# Editing a nanobody against ImmR

The target is the bacterial HTH-type transcriptional regulator ImmR: MDIGKRIRKLREKRGIEQLELAKALHIPQSKMNKIESGYQKRIEPDLLVELSKVLNVTVDYLVGSSNEANISKVEDINYFKNKIAEEFPDIDLMFKDMESLNAEDMKEIYEYIKFKKSQKK

The starting nanobody, numbered sequentially along its chain, is: EVQLVESGGGLVQTGGSLRLSCTASGSIFDAALMGWYRQVPGTQYELVAGILIGGKLIYEDSVKGRFTISRDNAKNTLYLQMNSLKPEDTGMYYCAGNFDGLDSRSWGQGTQVTVSS

Structure prediction before any mutation:
């Protein structure tokens, strides 16, 4: 899915009108429409950053580099990954195999490891 | 469904100030957009001021510098501070929000603002 279609899908999911998004970015609605339709392929880096802020998603999600759109959930994923590594250094986890997991999945994995370790001896 | 209740409207003289409040039955932090709209008689609503979930503010050009939108997430309350009011600001003001999990914008019942000469 190209970046323009991702932007449009996010905006529509959030119920934001195209004109409202354009006003928030200080651009004409015609430019917003060209971006969303894919007619304009290049998006200025500053505008891309503002889009991520306005839509409350990571830039990586907008460009398709990540499946996690929620900024606070990305922080939660990293938080639990670090917690597992710190608290259970003897557990061999391949975090690369967990890249498709969301923040709730990572929390459940952490809680399960913690529970199992508490049951030993 | 999230319910929105506006208050703070009234009659004020030109140059005066009013503070509108909108209390939500659910968290406004989760709203993609929280905003104040006013209805021009016989037409559609126009966005007066809005705040997007990421914190970005929107103001209609005619109110820029005179109105300030803000929110208190702990109280689930949206505010509109209206200063230097003009007769052109007279209208019914509605609080509205786009809440996660809902397929349409939620609207309050409105509060009347009347600015006399």
């Amino acid at each position: 899915m190209d970046i323009g279609k991702r932007i449009r899908k996010l905006r529509e999911k959030r119920g934001i009108e195209q004109l409202e998004l354009a006003k928030a970015l200080h651009i004409p609605q015609s430019k917003m429409n060209k971006i969303e339709s894919g007619y304009q392929k290049r998006i200025e880096p500053d505008l891309l950053v503002e889009l991520s802020k306005v839509l409350n998603v990571t830039v990586d999600y907008l460009v398709g580099s990540s499946n996690e759109a929620n900024i606070s959930k990305v922080e939660d994923i990293n938080y639990f990954k670090n917690k597992i590594a710190e608290e259970f250094p003897d557990i061999d986890l391949m975090f690369k195999d967990m890249e498709s997991l969301n923040a709730e999945d990572m929390k459940e994995i952490y809680e399960y490891i913690k529970f199992k370790k508490s049951q030993k001896k | 469904e999230v319910q929105l209740v506006e208050s703070g409207g009234g009659l004020v003289q030109t140059g005066g100030s009013l503070r509108l409040s909108c209390t939500a039955s659910g968290s406004i932090f989760d709203a993609a957009l929280m905003g104040w709209y006013r209805q021009v008689p016989g037409t559609q609503y126009e966005l007066v001021a809005g705040i997007l979930i990421g914190g970005k503010l929107i103001y209609e050009d005619s109110v820029k510098g005179r109105f300030t939108i803000s929110r208190d997430n702990a109280k689930n309350t949206l505010y509109l501070q209206m200063n230097s009011l003009k007769p052109e600001d007279t209208g019914m003001y509605y609080c509205a929000g786009n809440f996660d999990g809902l397929d349409s914008r939620s609207w309050g019942q409105g509060t009347q603002v009347t600015v006399s000469s």

All structures and effects on binding described here come from computation, not from experiment.

## 1. Leu52Tyr + Ile53Glu

In the nanobody's CDR2, Leu52 rests against target Ile16 and Val54, and Ile53 against target Asn56. What happens when they become an aromatic and an acid?

Prediction: The pair is computed to be unfavorable, and the starting design stays. The mutant cannot be placed reliably on the target. Tyrosine may crowd the hydrophobic patch, or glutamate may be costly to bury.

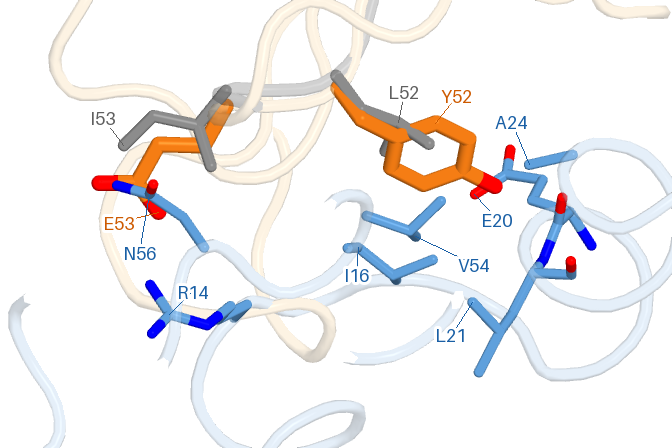
Leu52Tyr + Ile53Glu laid onto the earlier pose near target Ile16, Val54 and Asn56, with old side chains gray, new ones orange and target residues blue. In every panel, a dashed line is a polar contact in that particular model; some don't hold up in repeat predictions, and the text doesn't count them.

## 2. Ala32Tyr + Leu57Ile + Asp103Ser

Ala32 in CDR1 touches target Arg14, while Leu57 in CDR2 and Asp103 in CDR3 have no lasting partner. How does this combination fare?

Prediction: The modelled interface improves, making this the best design so far. Tyr32 lies against Arg14, and the other new residues stay unengaged. The pose shifts: binder Lys56 gains a hydrogen bond to target His26, and Leu52 leaves target Ile16. An aromatic ring suits arginine's flat, charged end, a plausible but unisolated cause.

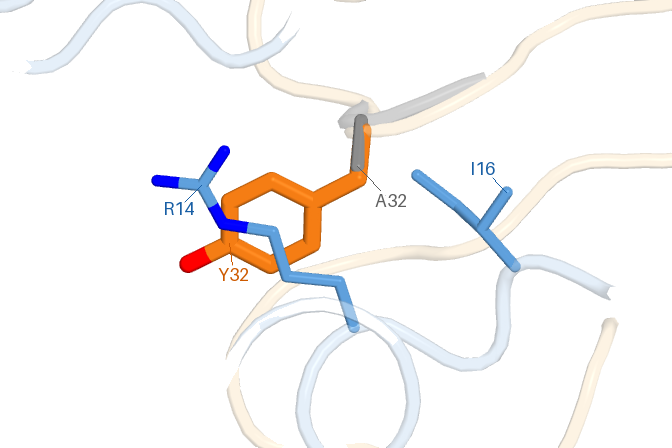
Ala32Tyr near target Arg14 and Ile16, with the old binder laid onto the new pose.

## 3. Tyr32Asp + Asn98His

Tyr32 meets target Arg14, and Asn98 in CDR3 hydrogen-bonds to the backbone of target Arg14 and Gly15. Can aspartate and histidine take over?

Prediction: The effect is strongly negative, and no trustworthy pose emerges. Aspartate could pair with arginine but lacks the ring's broad surface, and histidine may not fit asparagine's backbone bonds.

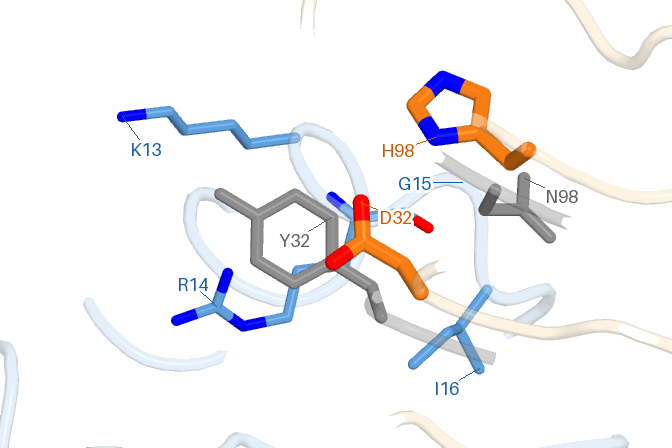
Tyr32Asp + Asn98His beside target Lys13, Arg14, Gly15 and Ile16.

## 4. Asp30Ser + Tyr32Lys + Ile53Trp

Asp30 in CDR1 grazes target Tyr79, Tyr32 contacts target Arg14, and Ile53 contacts target Asn56. What do a small polar residue, a positive charge and a large ring do here?

Prediction: The modelled interface deteriorates sharply, leaving the binding position uncertain. Lysine may repel Arg14, and tryptophan may need more room than is available.

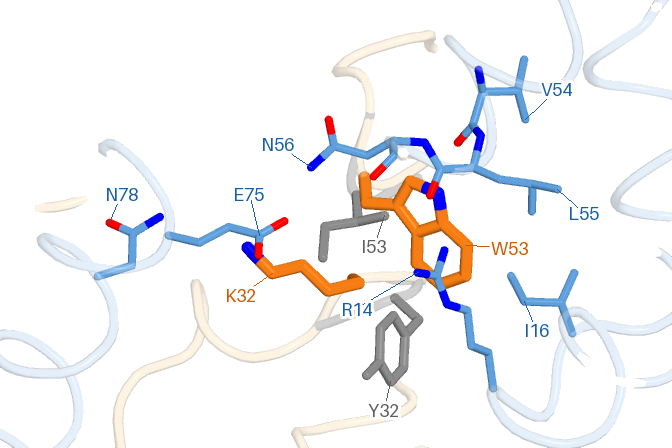
Tyr32Lys and Ile53Trp laid onto the earlier pose near target Arg14, Val54 and Asn56.

## 5. Phe29Ser + Tyr32Ala

Phe29 in CDR1 makes no persistent target contact, whereas Tyr32 sits against target Arg14. What follows from removing both rings?

Prediction: The change is predicted to be harmful. In a shifted pose, Ala32 still reaches Arg14 and Ser29 stays free. Alanine probably covers less of the arginine, though losing Phe29 could also loosen the loop.

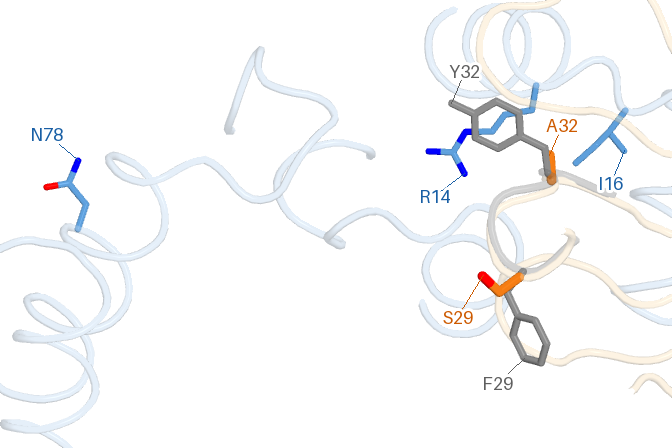
Phe29Ser + Tyr32Ala with target Arg14, Ile16 and Asn78.

## 6. Tyr32Asp + Arg105Asn

Tyr32 borders target Arg14. Arg105 in CDR3 forms salt bridges with target Glu17 and Glu20 and a hydrogen bond to the target's Gly15 backbone. How do shorter polar residues compare?

Prediction: Predicted affinity is much lower, with no dependable pose. Asparagine cannot form salt bridges, which probably compounds the loss of the ring.

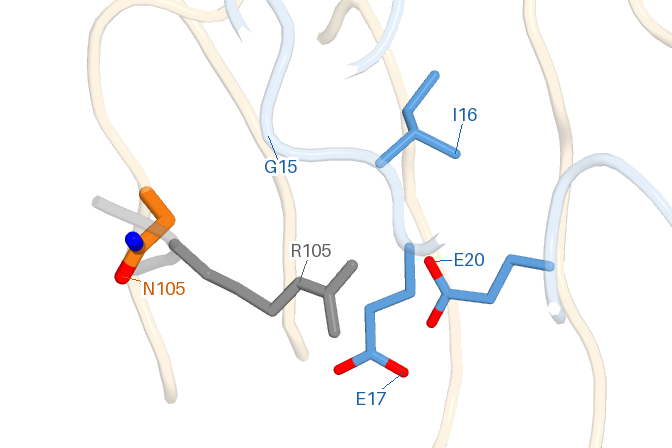
Arg105Asn laid onto the earlier pose near target Gly15, Glu17 and Glu20.

## 7. Asp30Tyr + Ile58Met

Asp30 only brushes target Tyr79, and Ile58 in CDR2 leans on target Lys23 and Ala24. What is the effect of longer side chains?

Prediction: The result is computed to be unfavorable. Tyr30 touches and hydrogen-bonds to target Asp76, and Met58 adds target Glu20. However, the pose moves and binder Lys56 loses its bond to target His26. The new contacts may come at the expense of the overall fit.

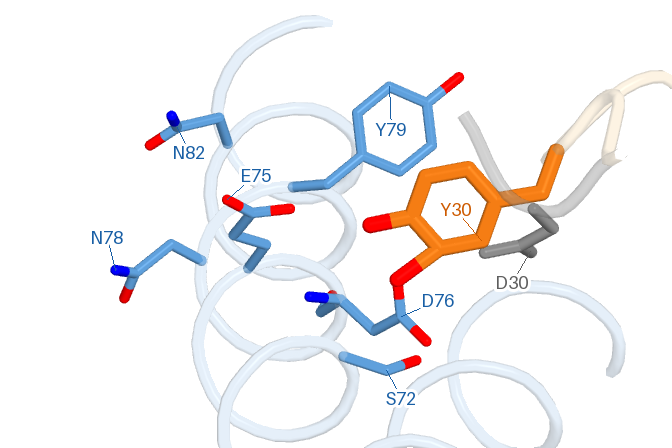
Asp30Tyr among target Glu75, Asp76, Asn78 and Tyr79.

## 8. Ile53Val + Gly54Asp

Ile53 contacts target Asn56, while Gly54 in CDR2 skims target Lys53, Val54 and Asn56. What comes of trimming one and giving the other an acidic side chain?

Prediction: The predicted effect is positive, and both edits join the best design so far. Val53 makes only light contact, while Asp54 settles against target Lys53 and Val54. As the pose shifts, binder Lys56 trades its bond with target His26 for closer contact with target Glu50. Added packing and the nearby lysine's charge may outweigh Asp54's proximity to the like-charged Glu50.

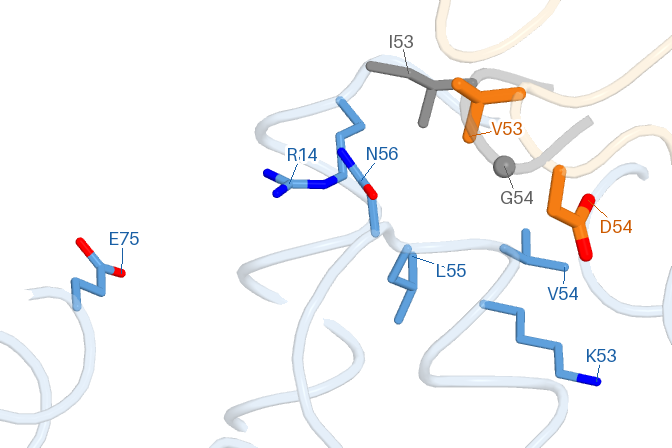
Ile53Val + Gly54Asp beside target Lys53, Val54 and Asn56.

## 9. Tyr32Ala + Asp54Gly

Tyr32 lies along target Arg14, and Asp54 meets target Lys53 and Val54 near Glu50. What if both revert to their starting residues?

Prediction: The reversal is predicted to be very harmful, and the mutant has no convincing placement. It removes side-chain surface at two sites, suggesting that at least one is important.

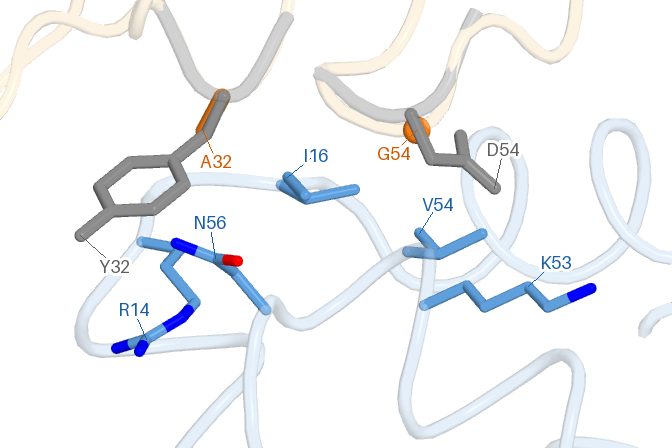
Tyr32Ala + Asp54Gly laid onto the earlier pose near target Arg14, Lys53 and Val54.

## 10. Leu33Thr + Leu52Ile + Arg105Lys

Leu33 in CDR1 touches target Glu20, and Leu52 now touches target Ala24 and Val54. Arg105 bonds to target Glu20 and the Gly15 backbone. How does the interface respond to these fairly modest swaps?

Prediction: It deteriorates greatly in the model, and the pose is unresolved. Lysine keeps the charge but may not bridge both partners as arginine does. Threonine and isoleucine also branch nearer the backbone than leucine, which could alter packing.

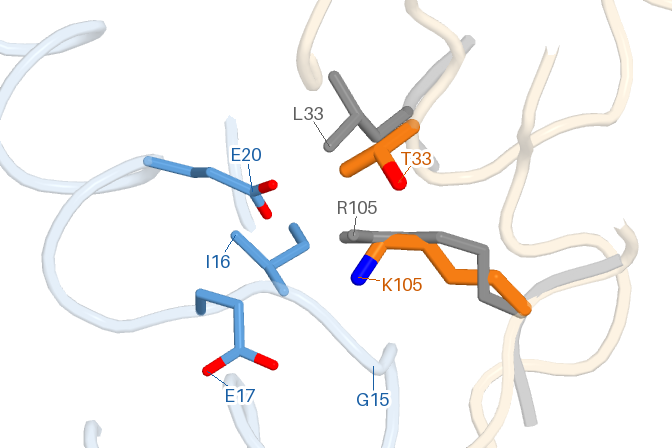
Leu33Thr and Arg105Lys laid onto the earlier pose near target Gly15, Glu17 and Glu20.

## 11. Tyr32Asn + Ile58Trp + Asn98Phe

Tyr32 contacts target Arg14, Ile58 spans target Glu20, Lys23 and Ala24, and Asn98 bonds to the target's Gly15 backbone. What does redistributing the aromatic rings do?

Prediction: Predicted affinity is far lower, and no pose can be trusted. Phenylalanine's side chain cannot make asparagine's hydrogen bond, although either other edit could share responsibility.

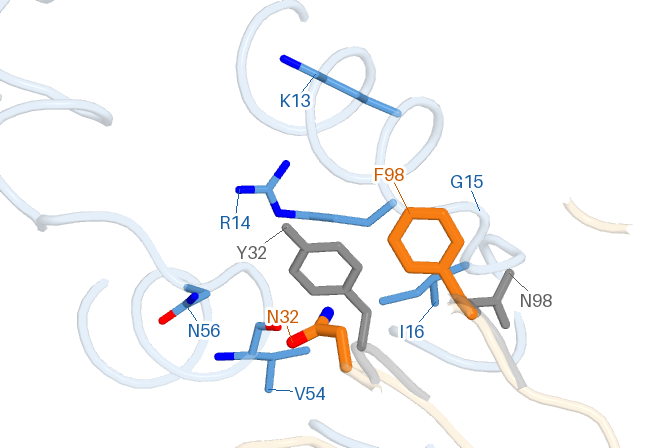
Tyr32Asn and Asn98Phe laid onto the earlier pose near target Arg14, Gly15 and Ile16.

## 12. Tyr32Ile + Leu52Met + Lys56Ser

Tyr32 meets target Arg14, and Leu52 meets target Ala24 and Val54. Lys56 in CDR2 shares those last two partners and forms a salt bridge with target Glu50. How do these replacements perform?

Prediction: They are computed to be highly unfavorable. The pose shifts, Ile32 touches Arg14 and target Ile16, and Met52 keeps leucine's partners. Ser56 only grazes Ala24 and Val54, and Asn98 loosens against target Gly15. The missing salt bridge is a likely contributor.

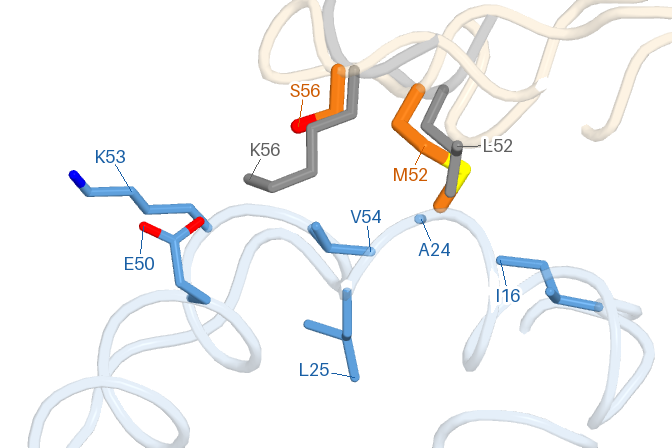
Leu52Met and Lys56Ser near target Ala24, Glu50 and Val54.

## 13. Leu52Pro + Ile58Phe

Leu52 sits against target Ala24 and Val54, and Ile58 against target Glu20, Lys23 and Ala24. What happens with a proline and an aromatic ring in CDR2?

Prediction: The predicted effect is negative, and the nanobody adopts a different pose. Phe58 keeps the same partners, but Pro52 has no stable contact. Proline may distort the loop as well as give up the hydrophobic patch.

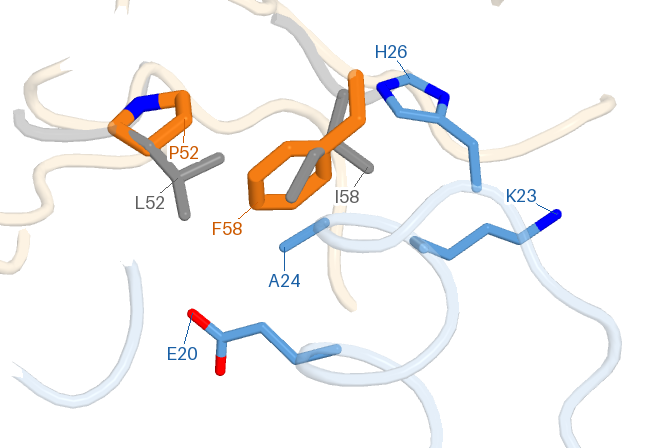
Leu52Pro + Ile58Phe near target Glu20, Lys23 and Ala24, with the old binder laid onto the new pose.

## 14. Leu52Ile + Lys56Pro + Arg105Ile

Leu52 contacts target Ala24 and Val54, while Lys56 and Arg105 form salt bridges with target Glu50 and Glu20, respectively. Can nonpolar residues serve at all three positions?

Prediction: The combination is predicted to be severely harmful, with no credible pose. Neither salt bridge can form, which probably removes anchors from both CDR2 and CDR3.

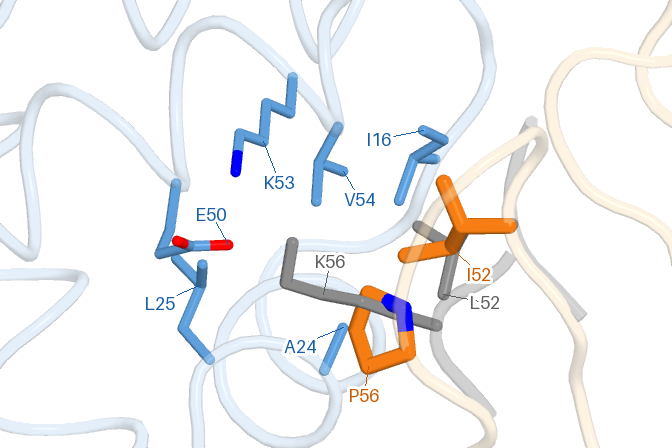
Leu52Ile and Lys56Pro laid onto the earlier pose near target Ala24, Glu50 and Val54.

## 15. Leu52Thr + Leu102Ser

Leu52 touches target Ala24 and Val54, and Leu102 in CDR3 has no regular partner. What if both become small and hydroxyl-bearing?

Prediction: Predicted affinity is higher, so this becomes the best design so far. Thr52 retains only Val54, and Ser102 brushes target Lys13. Tyr32 gains target Asn56, while binder Lys56 leaves Ala24. Smaller side chains may let the nanobody seat better, but the contacts do not clearly explain the gain.

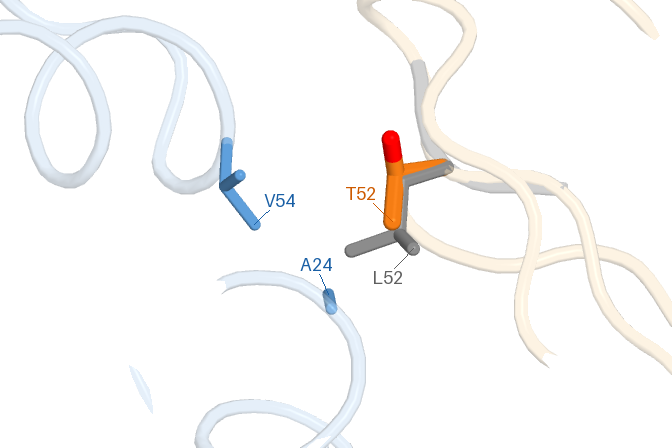
Leu52Thr near target Ala24 and Val54, with the old binder laid onto the new pose.

## 16. Tyr32Ala + Ile58Leu

Tyr32 now reaches target Arg14 and Asn56, and Ile58 rests on target Lys23 and Ala24. How does removing the ring while moving a branch turn out?

Prediction: The modelled interface deteriorates markedly. Ala32 touches Arg14 and target Ile16 but loses Asn56, and Leu58 adds target Glu20. Binder Lys56 regains Ala24. Asn98 lies against Arg14 but loses its backbone hydrogen bonds to Arg14 and target Gly15, hinting that the ring helps keep those bonds aligned.

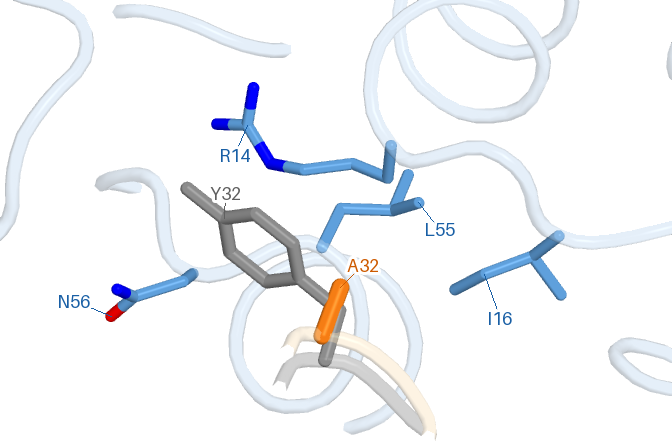
Tyr32Ala beside target Arg14, Ile16 and Asn56.

## 17. Asp54Asn + Ser102Val

Asp54 contacts target Lys53 and Val54, close to the like-charged target Glu50, and Ser102 grazes target Lys13. What results from a neutral amide and a nonpolar residue?

Prediction: The predicted effect is strongly negative. Asn54 keeps aspartate's packing partners, Val102 loses Lys13, and binder Lys56 no longer nestles against Glu50 and Val54. Aspartate's charge may help by attracting Lys53 or positioning Lys56, though the valine could also be responsible.

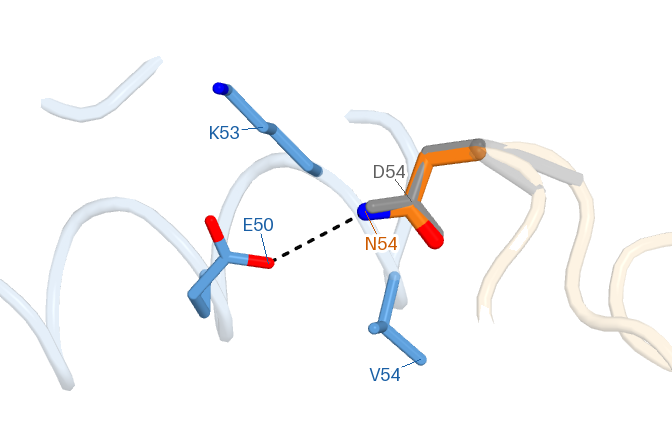
Asp54Asn near target Glu50, Lys53 and Val54, with the old binder laid onto the new pose.

## 18. Leu33Phe + Ser103Arg

Leu33 meets target Glu20, and Ser103 now rests against target Lys13. What do larger residues bring to these sites?

Prediction: The pair is computed to be very unfavorable. Phe33 adds target Ile16 and binder Lys56 regains target Ala24, but framework Leu47 loses Glu20. Arg103 only skims target Glu12, Lys13 and Gly15. The ring may disturb packing around Glu20, and arginine may repel Lys13.

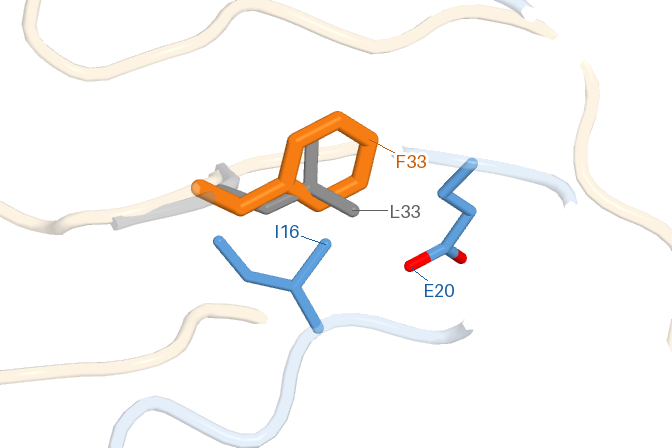
Leu33Phe near target Ile16 and Glu20, with the old binder laid onto the new pose.

## The resulting design

Mutant 15 is the best overall, carrying Ala32Tyr + Leu52Thr + Ile53Val + Gly54Asp + Leu57Ile + Leu102Ser + Asp103Ser. Its predicted binding is far better than the starting design's, and its modelled interface is moderately confident.

Its sequence is: EVQLVESGGGLVQTGGSLRLSCTASGSIFDAYLMGWYRQVPGTQYELVAGITVDGKIIYEDSVKGRFTISRDNAKNTLYLQMNSLKPEDTGMYYCAGNFDGSSSRSWGQGTQVTVSS

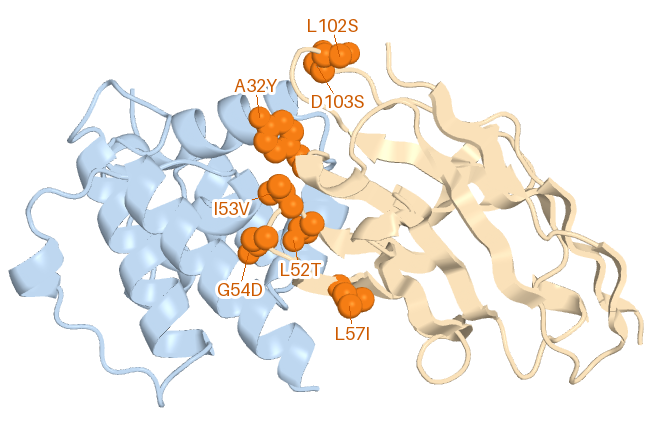
The final complex, with the target pale blue, the binder pale orange and side chains that differ from the start as orange spheres.

## What the predictions favor

Every mutant combines edits, so preferences at single positions remain inferences.

Around target Arg14 and Gly15, the predictions favor tyrosine at binder position 32 and asparagine at 98 for backbone hydrogen bonds. Small serines at 102 and 103 suit the edge near target Lys13.

The target's acids call for long, positive side chains: Lys56 for Glu50, and Arg105 for Glu20. Glu20 also takes a hydrogen bond from framework Tyr37 and contacts from Leu33 and Leu47.

Near target Lys53 and Val54, the predictions favor compact Thr52 and Val53 with acidic Asp54, while Ile58 covers target Lys23 and Ala24.

They disfavor replacing Tyr32 or Asn98, removing the charges at binder positions 54, 56 or 105, putting proline in CDR2, and adding large rings at 33, 52, 53 or 58.